Researcher: How does a small helical protein grip a site made mostly of loops, where prolines and aromatic rings lie among polar and charged side chains? The target is a Rieske domain-containing protein from Flavobacteriaceae, and the binder is a 72-residue minibinder.

Target sequence: MHTKRFLFLVLSMFMILSCEDDDRADNPFLPNVSVNFEANLNLPQFSQLEFQGNTVIVETGGVGIKGLILHNSLSGGFRAFELSDPNHFPNSCSTQTFSGSVSTCNCEDENKYDLNTGVSLSGLPYGLKPYRVQLQGSSLFISN

Starting binder: DDEIEKQFEKEFQELKEYLKEQGGAYQQFAQAFLNGESSISPQSDEEFEKLMEEIREKYYEMYAEMMRKQQQ

Here is the predicted structure of the unmutated complex.
Amino acid sequence: MHTKRFLFLVLSMFMILSCEDDDRADNPFLPNVSVNFEANLNLPQFSQLEFQGNTVIVETGGVGIKGLILHNSLSGGFRAFELSDPNHFPNSCSTQTFSGSVSTCNCEDENKYDLNTGVSLSGLPYGLKPYRVQLQGSSLFISN
Amino acid sequence: DDEIEKQFEKEFQELKEYLKEQGGAYQQFAQAFLNGESSISPQSDEEFEKLMEEIREKYYEMYAEMMRKQQQ
């Protein structure tokens, strides 16, 4: 009797371990870092995010890997992405810039992404690393 | 493959240089690559190099698998 109970417990623990590893292997270039950031839209730094198509870059230390790209999508809703190019390990040039709804890696490759969807415009395997965005009152809360 | 390893080593060296440039923040970034699995808290160049070797060991296989998938 005890052997059968022990065998069921071992099997159950084995199945639990099998369920959790796939999400963390999606992008080998960018580690999963904790993000918890508030963008108060009443502040001059963030107030332009009230208008569709507008983008704000956040380079505050301790937020994501290099920072955040916050975008008011032309399709509606707010998007938050990692500022580090998802097709590079973080390096001195892989910080993105933007023009309109297109972000560009500052490296010589100039990898480009659509800020409305996060999709690579350069035919690369990884799109922008997304963060969760929630509007509450006058603030965006960015988390993962 | 020999080409995948060469590309990894180039990009990994660039990551290492980037982390050194972060000053006081590089420990937090380096630890994030290990998800807290390392006890090293680098306060010297020697300890930083040891942490970077742990990161290399963890991430090479993930990188190589991604590069192989691109060839499908």

Modeller: It has to cover exposed hydrophobic surface without burying polar groups that lack a partner. Every structure and binding verdict here is computed from a modelled interface, not measured. Each design changes the binder, starting from the best design so far, and is compared with it.

Researcher: Does glutamine in place of Tyr18, in helix 1, reduce the binder's affinity?

Modeller: Yes, predicted affinity decreases. The tyrosine hydrogen-bonds to target Lys66 and rests against Lys66, Pro90 and Asn91. Glutamine can form hydrogen bonds too, but yields no reliable bound structure, which suggests that the ring matters.

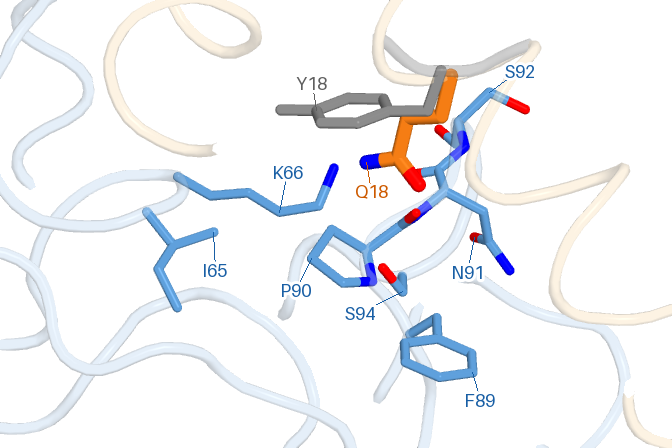
Glutamine (orange) in place of Tyr18 (gray), overlaid on the earlier pose near target Lys66, Pro90 and Asn91 (blue). Dashes in these pictures mark polar contacts in a single prediction; the description keeps to bonds found in a majority of the models.

Researcher: Give a verdict on valine in place of Leu15: tighter, looser or the same?

Modeller: Looser, by prediction. This helix 1 leucine lies against target Phe89 and Pro90. Valine is shorter and less suited to a helix, so it may fail to reach them, though its placement is uncertain.

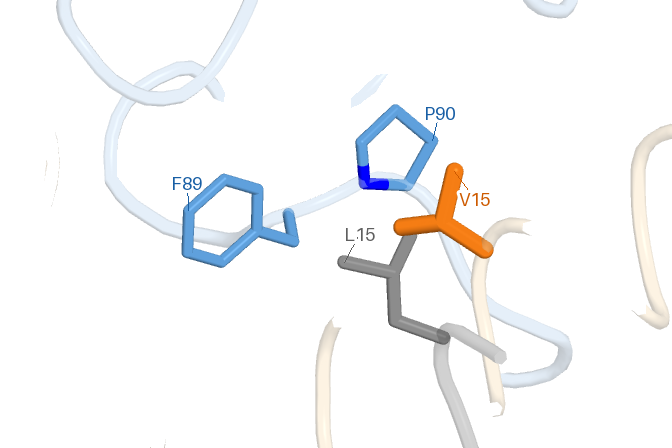
Valine in place of Leu15, beside target Phe89 and Pro90.

Researcher: Does glutamate in place of Phe8, with alanine in place of Leu15, help or hurt?

Modeller: It hurts predicted binding. Both original helix 1 residues touch target Phe89, and no convincing complex forms without them. Stripping hydrophobic cover from that ring is a likely cause, but the changes cannot be judged separately.

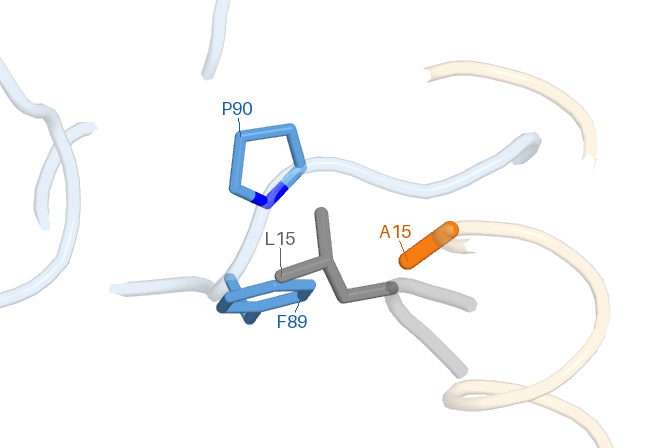
Alanine in place of Leu15, with target Phe89 and Pro90.

Researcher: How would you describe the impact of tyrosine in place of Met66?

Modeller: Negligible, the prediction suggests. In helix 3, methionine meets target Pro28, Phe29 and Tyr126. Tyrosine keeps these and adds target Pro125, but binder Gln70 loses its contact with that proline, so gain and loss may cancel. Methionine stays.

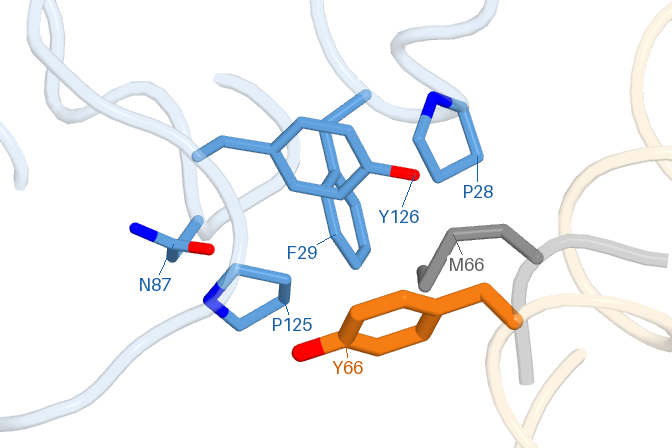
Tyrosine in place of Met66, among target Pro28, Phe29, Pro125 and Tyr126.

Researcher: Is valine in place of Leu15, with methionine in place of Tyr63, likely to be harmful?

Modeller: Yes, it is predicted to harm binding, and no clear docking emerges. Tyr63, in helix 3, contacts target Phe29 and Phe89, which a flexible methionine may cover less well. The valine already hurts alone, however, so methionine's share is unknown.

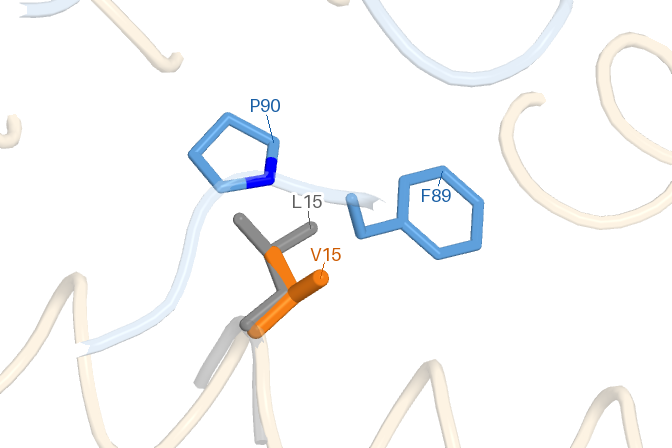
Valine in place of Leu15, overlaid on the earlier pose by target Phe89 and Pro90.

Researcher: Does isoleucine in place of the binder's Phe29 reduce affinity?

Modeller: No, modelled affinity increases. The helix 2 phenylalanine leans on target Ile65, whereas isoleucine only grazes Ile65 and Pro31. Binder Ala32 now reaches target Val33, so the smaller side chain may let the helix settle closer. This replaces the start as the best design so far.

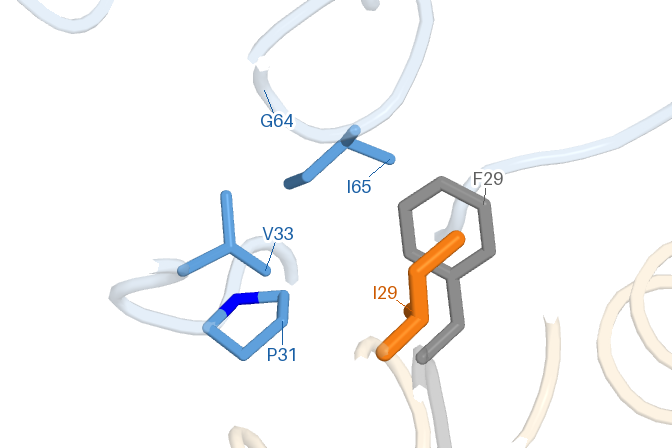
Isoleucine in place of binder Phe29, near target Pro31, Val33 and Ile65.

Researcher: What is the verdict on glutamate in place of Tyr18, with phenylalanine in place of Tyr59?

Modeller: Far looser in the prediction, with no dependable complex. Tyr18 lies against target Lys66, Pro90 and Asn91, and Tyr59, in helix 3, against target Pro28. Losing the ring at 18 would fit the glutamine result, but either change could contribute.

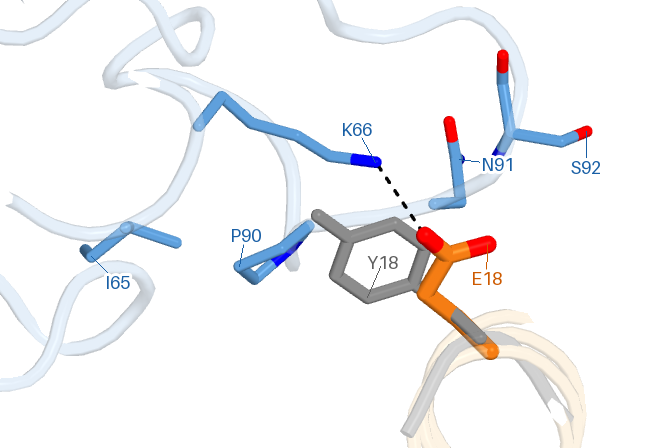
Glutamate in place of Tyr18, near target Lys66, Pro90 and Asn91.

Researcher: Does isoleucine in place of Phe12, with lysine in place of Glu21, help or hurt?

Modeller: It helps predicted binding. In helix 1, isoleucine presses against target Phe89, which Phe12 only brushes, while lysine gives up glutamate's faint touch on target Ser92. Binder Glu11 also gains contact with Phe89, though Ala32 and Gln70 lose target Val33 and Pro125, respectively. Neither change can take sole credit, and both carry forward.

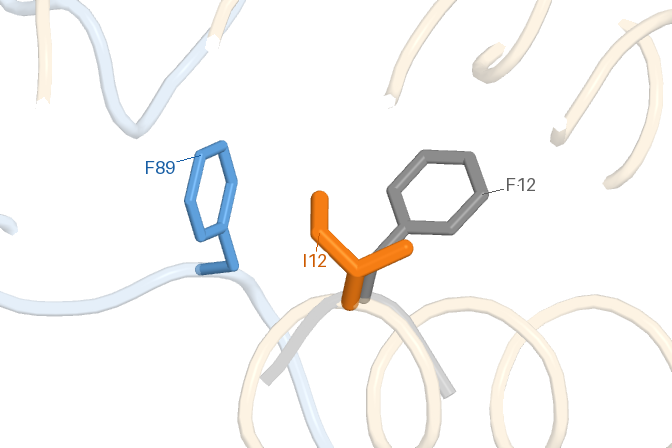
Isoleucine in place of Phe12, beside target Phe89.

Researcher: What is the impact of phenylalanine in place of Ile12, with isoleucine in place of Tyr59?

Modeller: Positive, according to the prediction. Position 12 goes back to skimming target Phe89, while position 59 switches from target Pro28 to Phe89, perhaps taking over its cover. Binder Ala32 regains target Val33, and Met62 adds target Asp26 and Asn27. The pair goes into the best design so far.

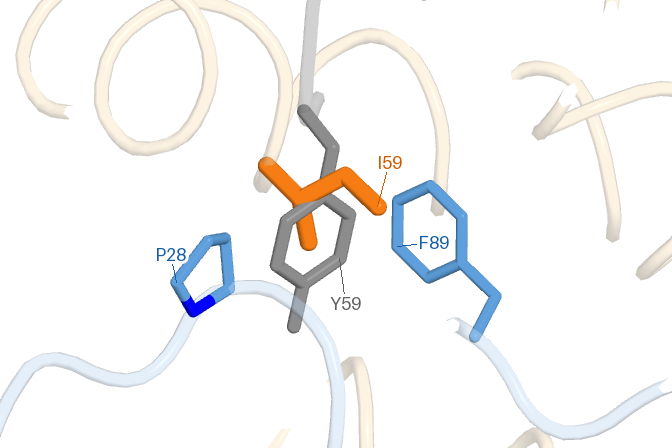
Isoleucine in place of Tyr59, with target Pro28 and Phe89.

Researcher: Is leucine in place of Glu11 likely to be harmful?

Modeller: Yes, predicted binding is far weaker. This helix 1 glutamate lies along target Phe89. Leucine would seem to suit an aromatic neighbour, yet the binder finds no settled position. The contacts do not explain this.

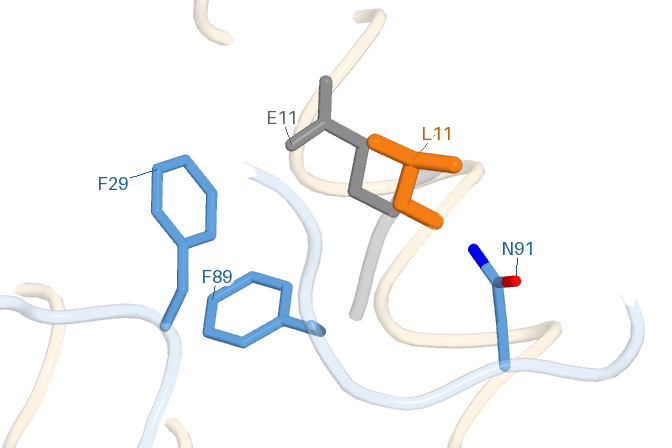
Leucine in place of Glu11, overlaid on the earlier pose near target Phe29, Phe89 and Asn91.

Researcher: Does tryptophan in place of Tyr18, with isoleucine in place of Met62, reduce affinity?

Modeller: Yes, computed affinity falls sharply, leaving no trustworthy structure. Tyr18 contacts target Pro90, Asn91 and Ser92, while Met62, in helix 3, runs along target Asp26, Asn27 and Pro28. A bulkier ring or a stiffer, branched side chain could disturb these fits, and this design cannot say which.

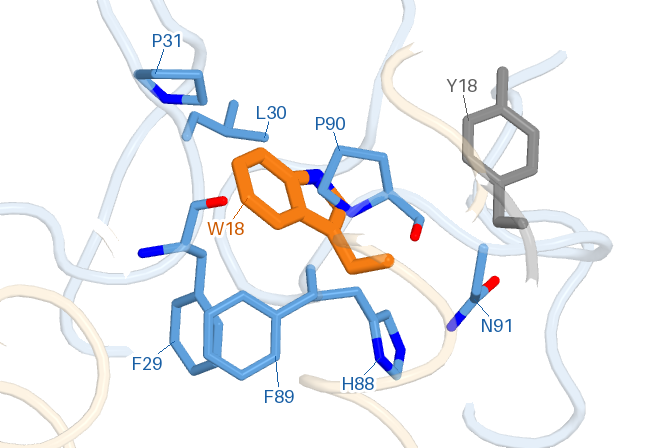
Tryptophan in place of Tyr18, overlaid on the earlier pose near target Phe89, Pro90 and Asn91.

Researcher: Tighter, looser or the same for tryptophan in place of Tyr18, with tyrosine in place of Phe33?

Modeller: About the same, as modelled. Tryptophan keeps target Pro90 and Asn91, exchanging Ser92 for Ile65 and Lys66. In helix 2, tyrosine keeps target Phe29 and Pro31 and hydrogen-bonds to the Phe29 backbone, but loses Phe89. Binder Met62 also loses target Asn27. Tolerance of tryptophan here casts suspicion on the previous design's isoleucine at 62, without isolating it. Neither change is kept.

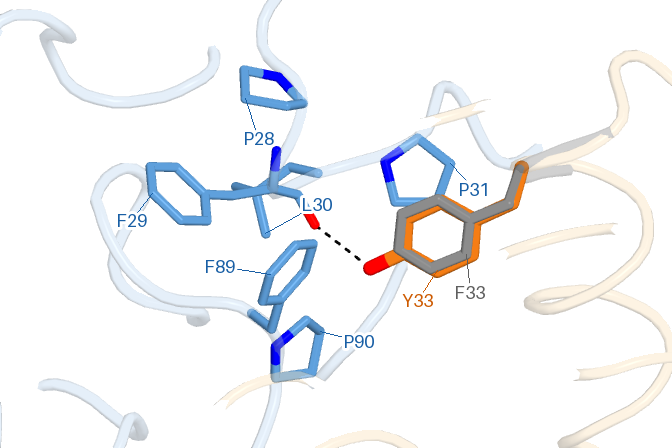
Tyrosine in place of Phe33, among target Phe29, Pro31 and Phe89.

Researcher: Does leucine in place of Gln70 help or hurt?

Modeller: It hurts predicted binding greatly. Gln70, near the end of helix 3, touches target Pro125. Leucine gives no reliable arrangement, and that modest contact does not account for so large a loss.

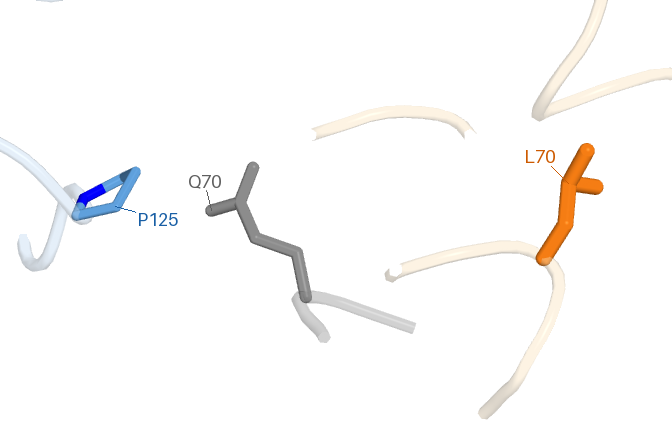
Leucine in place of Gln70, overlaid on the earlier pose beside target Pro125.

Researcher: How would you describe the impact of valine in place of Phe33?

Modeller: Strongly negative in the prediction, with the docking unresolved. The phenylalanine bridges target Phe29, Pro31 and Phe89. Valine is probably too short to span those loops.

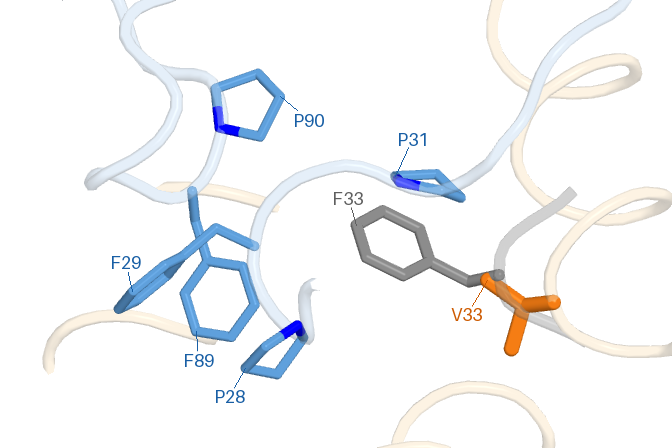
Valine in place of Phe33, with target Phe29, Pro31 and Phe89.

Researcher: Is tyrosine in place of Gln70 likely to be harmful?

Modeller: Yes, much weaker binding is expected. A ring could in principle stack on target Pro125, glutamine's partner, but no credible complex appears. Together with leucine, this hints that the position prefers a slender, polar side chain.

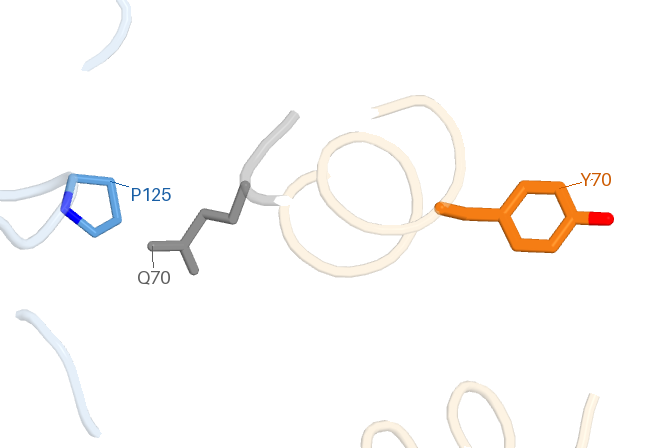
Tyrosine in place of Gln70, overlaid on the earlier pose beside target Pro125.

Researcher: Does isoleucine in place of Phe12, with serine in place of Phe33, reduce affinity?

Modeller: Yes, predicted affinity drops steeply, and the binder's placement is unclear. Phe12 scarcely meets target Phe89, whereas small, polar serine removes the ring spanning target Phe29, Pro31 and Phe89. That echoes valine at 33, although the changes are not separated here.

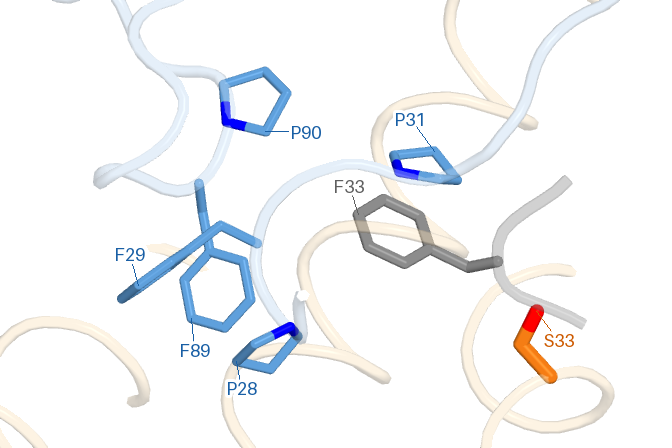
Serine in place of Phe33, overlaid on the earlier pose near target Phe29, Pro31 and Phe89.

Researcher: What is your verdict on tyrosine in place of Ala32?

Modeller: Far looser, by prediction. This helix 2 alanine tucks against target Pro31 and Val33. Tyrosine gives no well-defined complex, plausibly because there is too little room for its ring.

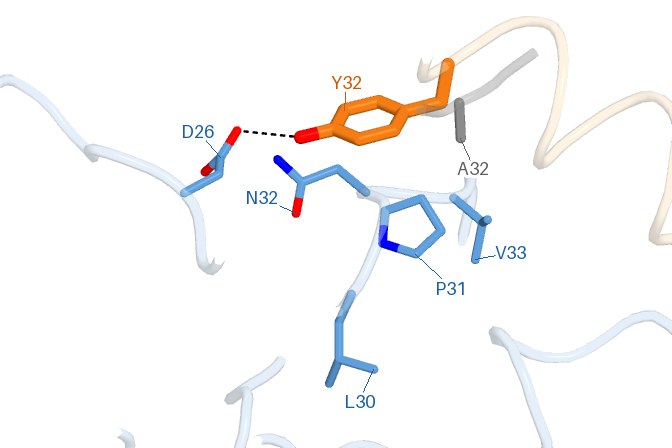
Tyrosine in place of Ala32, near target Pro31, Asn32 and Val33.

Researcher: Which design ranks highest overall?

Modeller: The one with lysine in place of Glu21, isoleucine in place of Phe29 and isoleucine in place of Tyr59. Its predicted binding is far better than the start's, and its interface is modelled with confidence.

Its sequence: DDEIEKQFEKEFQELKEYLKKQGGAYQQIAQAFLNGESSISPQSDEEFEKLMEEIREKIYEMYAEMMRKQQQ

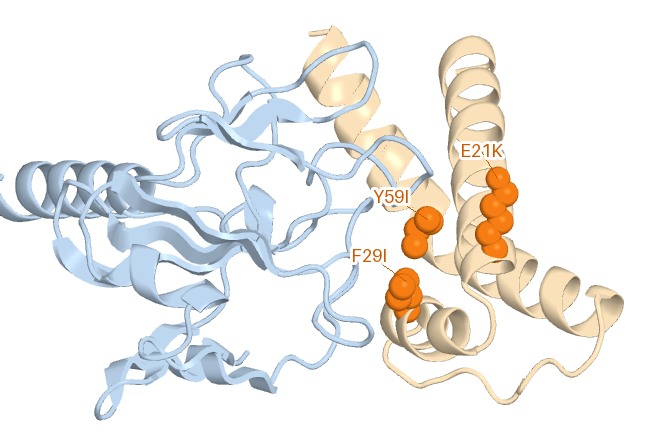
The whole final complex, with the target pale blue, the binder pale orange and side chains that differ from the start as orange spheres.

Researcher: So what does this target want from a binder?

Modeller: The predictions favor hydrophobic cover around target Phe89 and Pro90, supplied by binder Phe8, Leu15, Phe33, Ile59 and Tyr63. They favor leucine's reach at 15, aromatic rings at 18 and 33, isoleucine over phenylalanine at 29, and a small side chain at 32.

Along helix 3, Met62, Tyr63 and Met66 follow the target loop from Asp26 to Phe29, with tyrosine also tolerated at 66. Binder Lys69 forms a modelled salt bridge with target Asp23, though no change tests its value.

The predictions argue against shrinking the binder's side chains at 15, 18 or 33, or putting a bulky ring at 32. They also favor keeping Glu11 and Gln70 polar: both touch hydrophobic target residues, yet leucine at either position is predicted to bind far more weakly.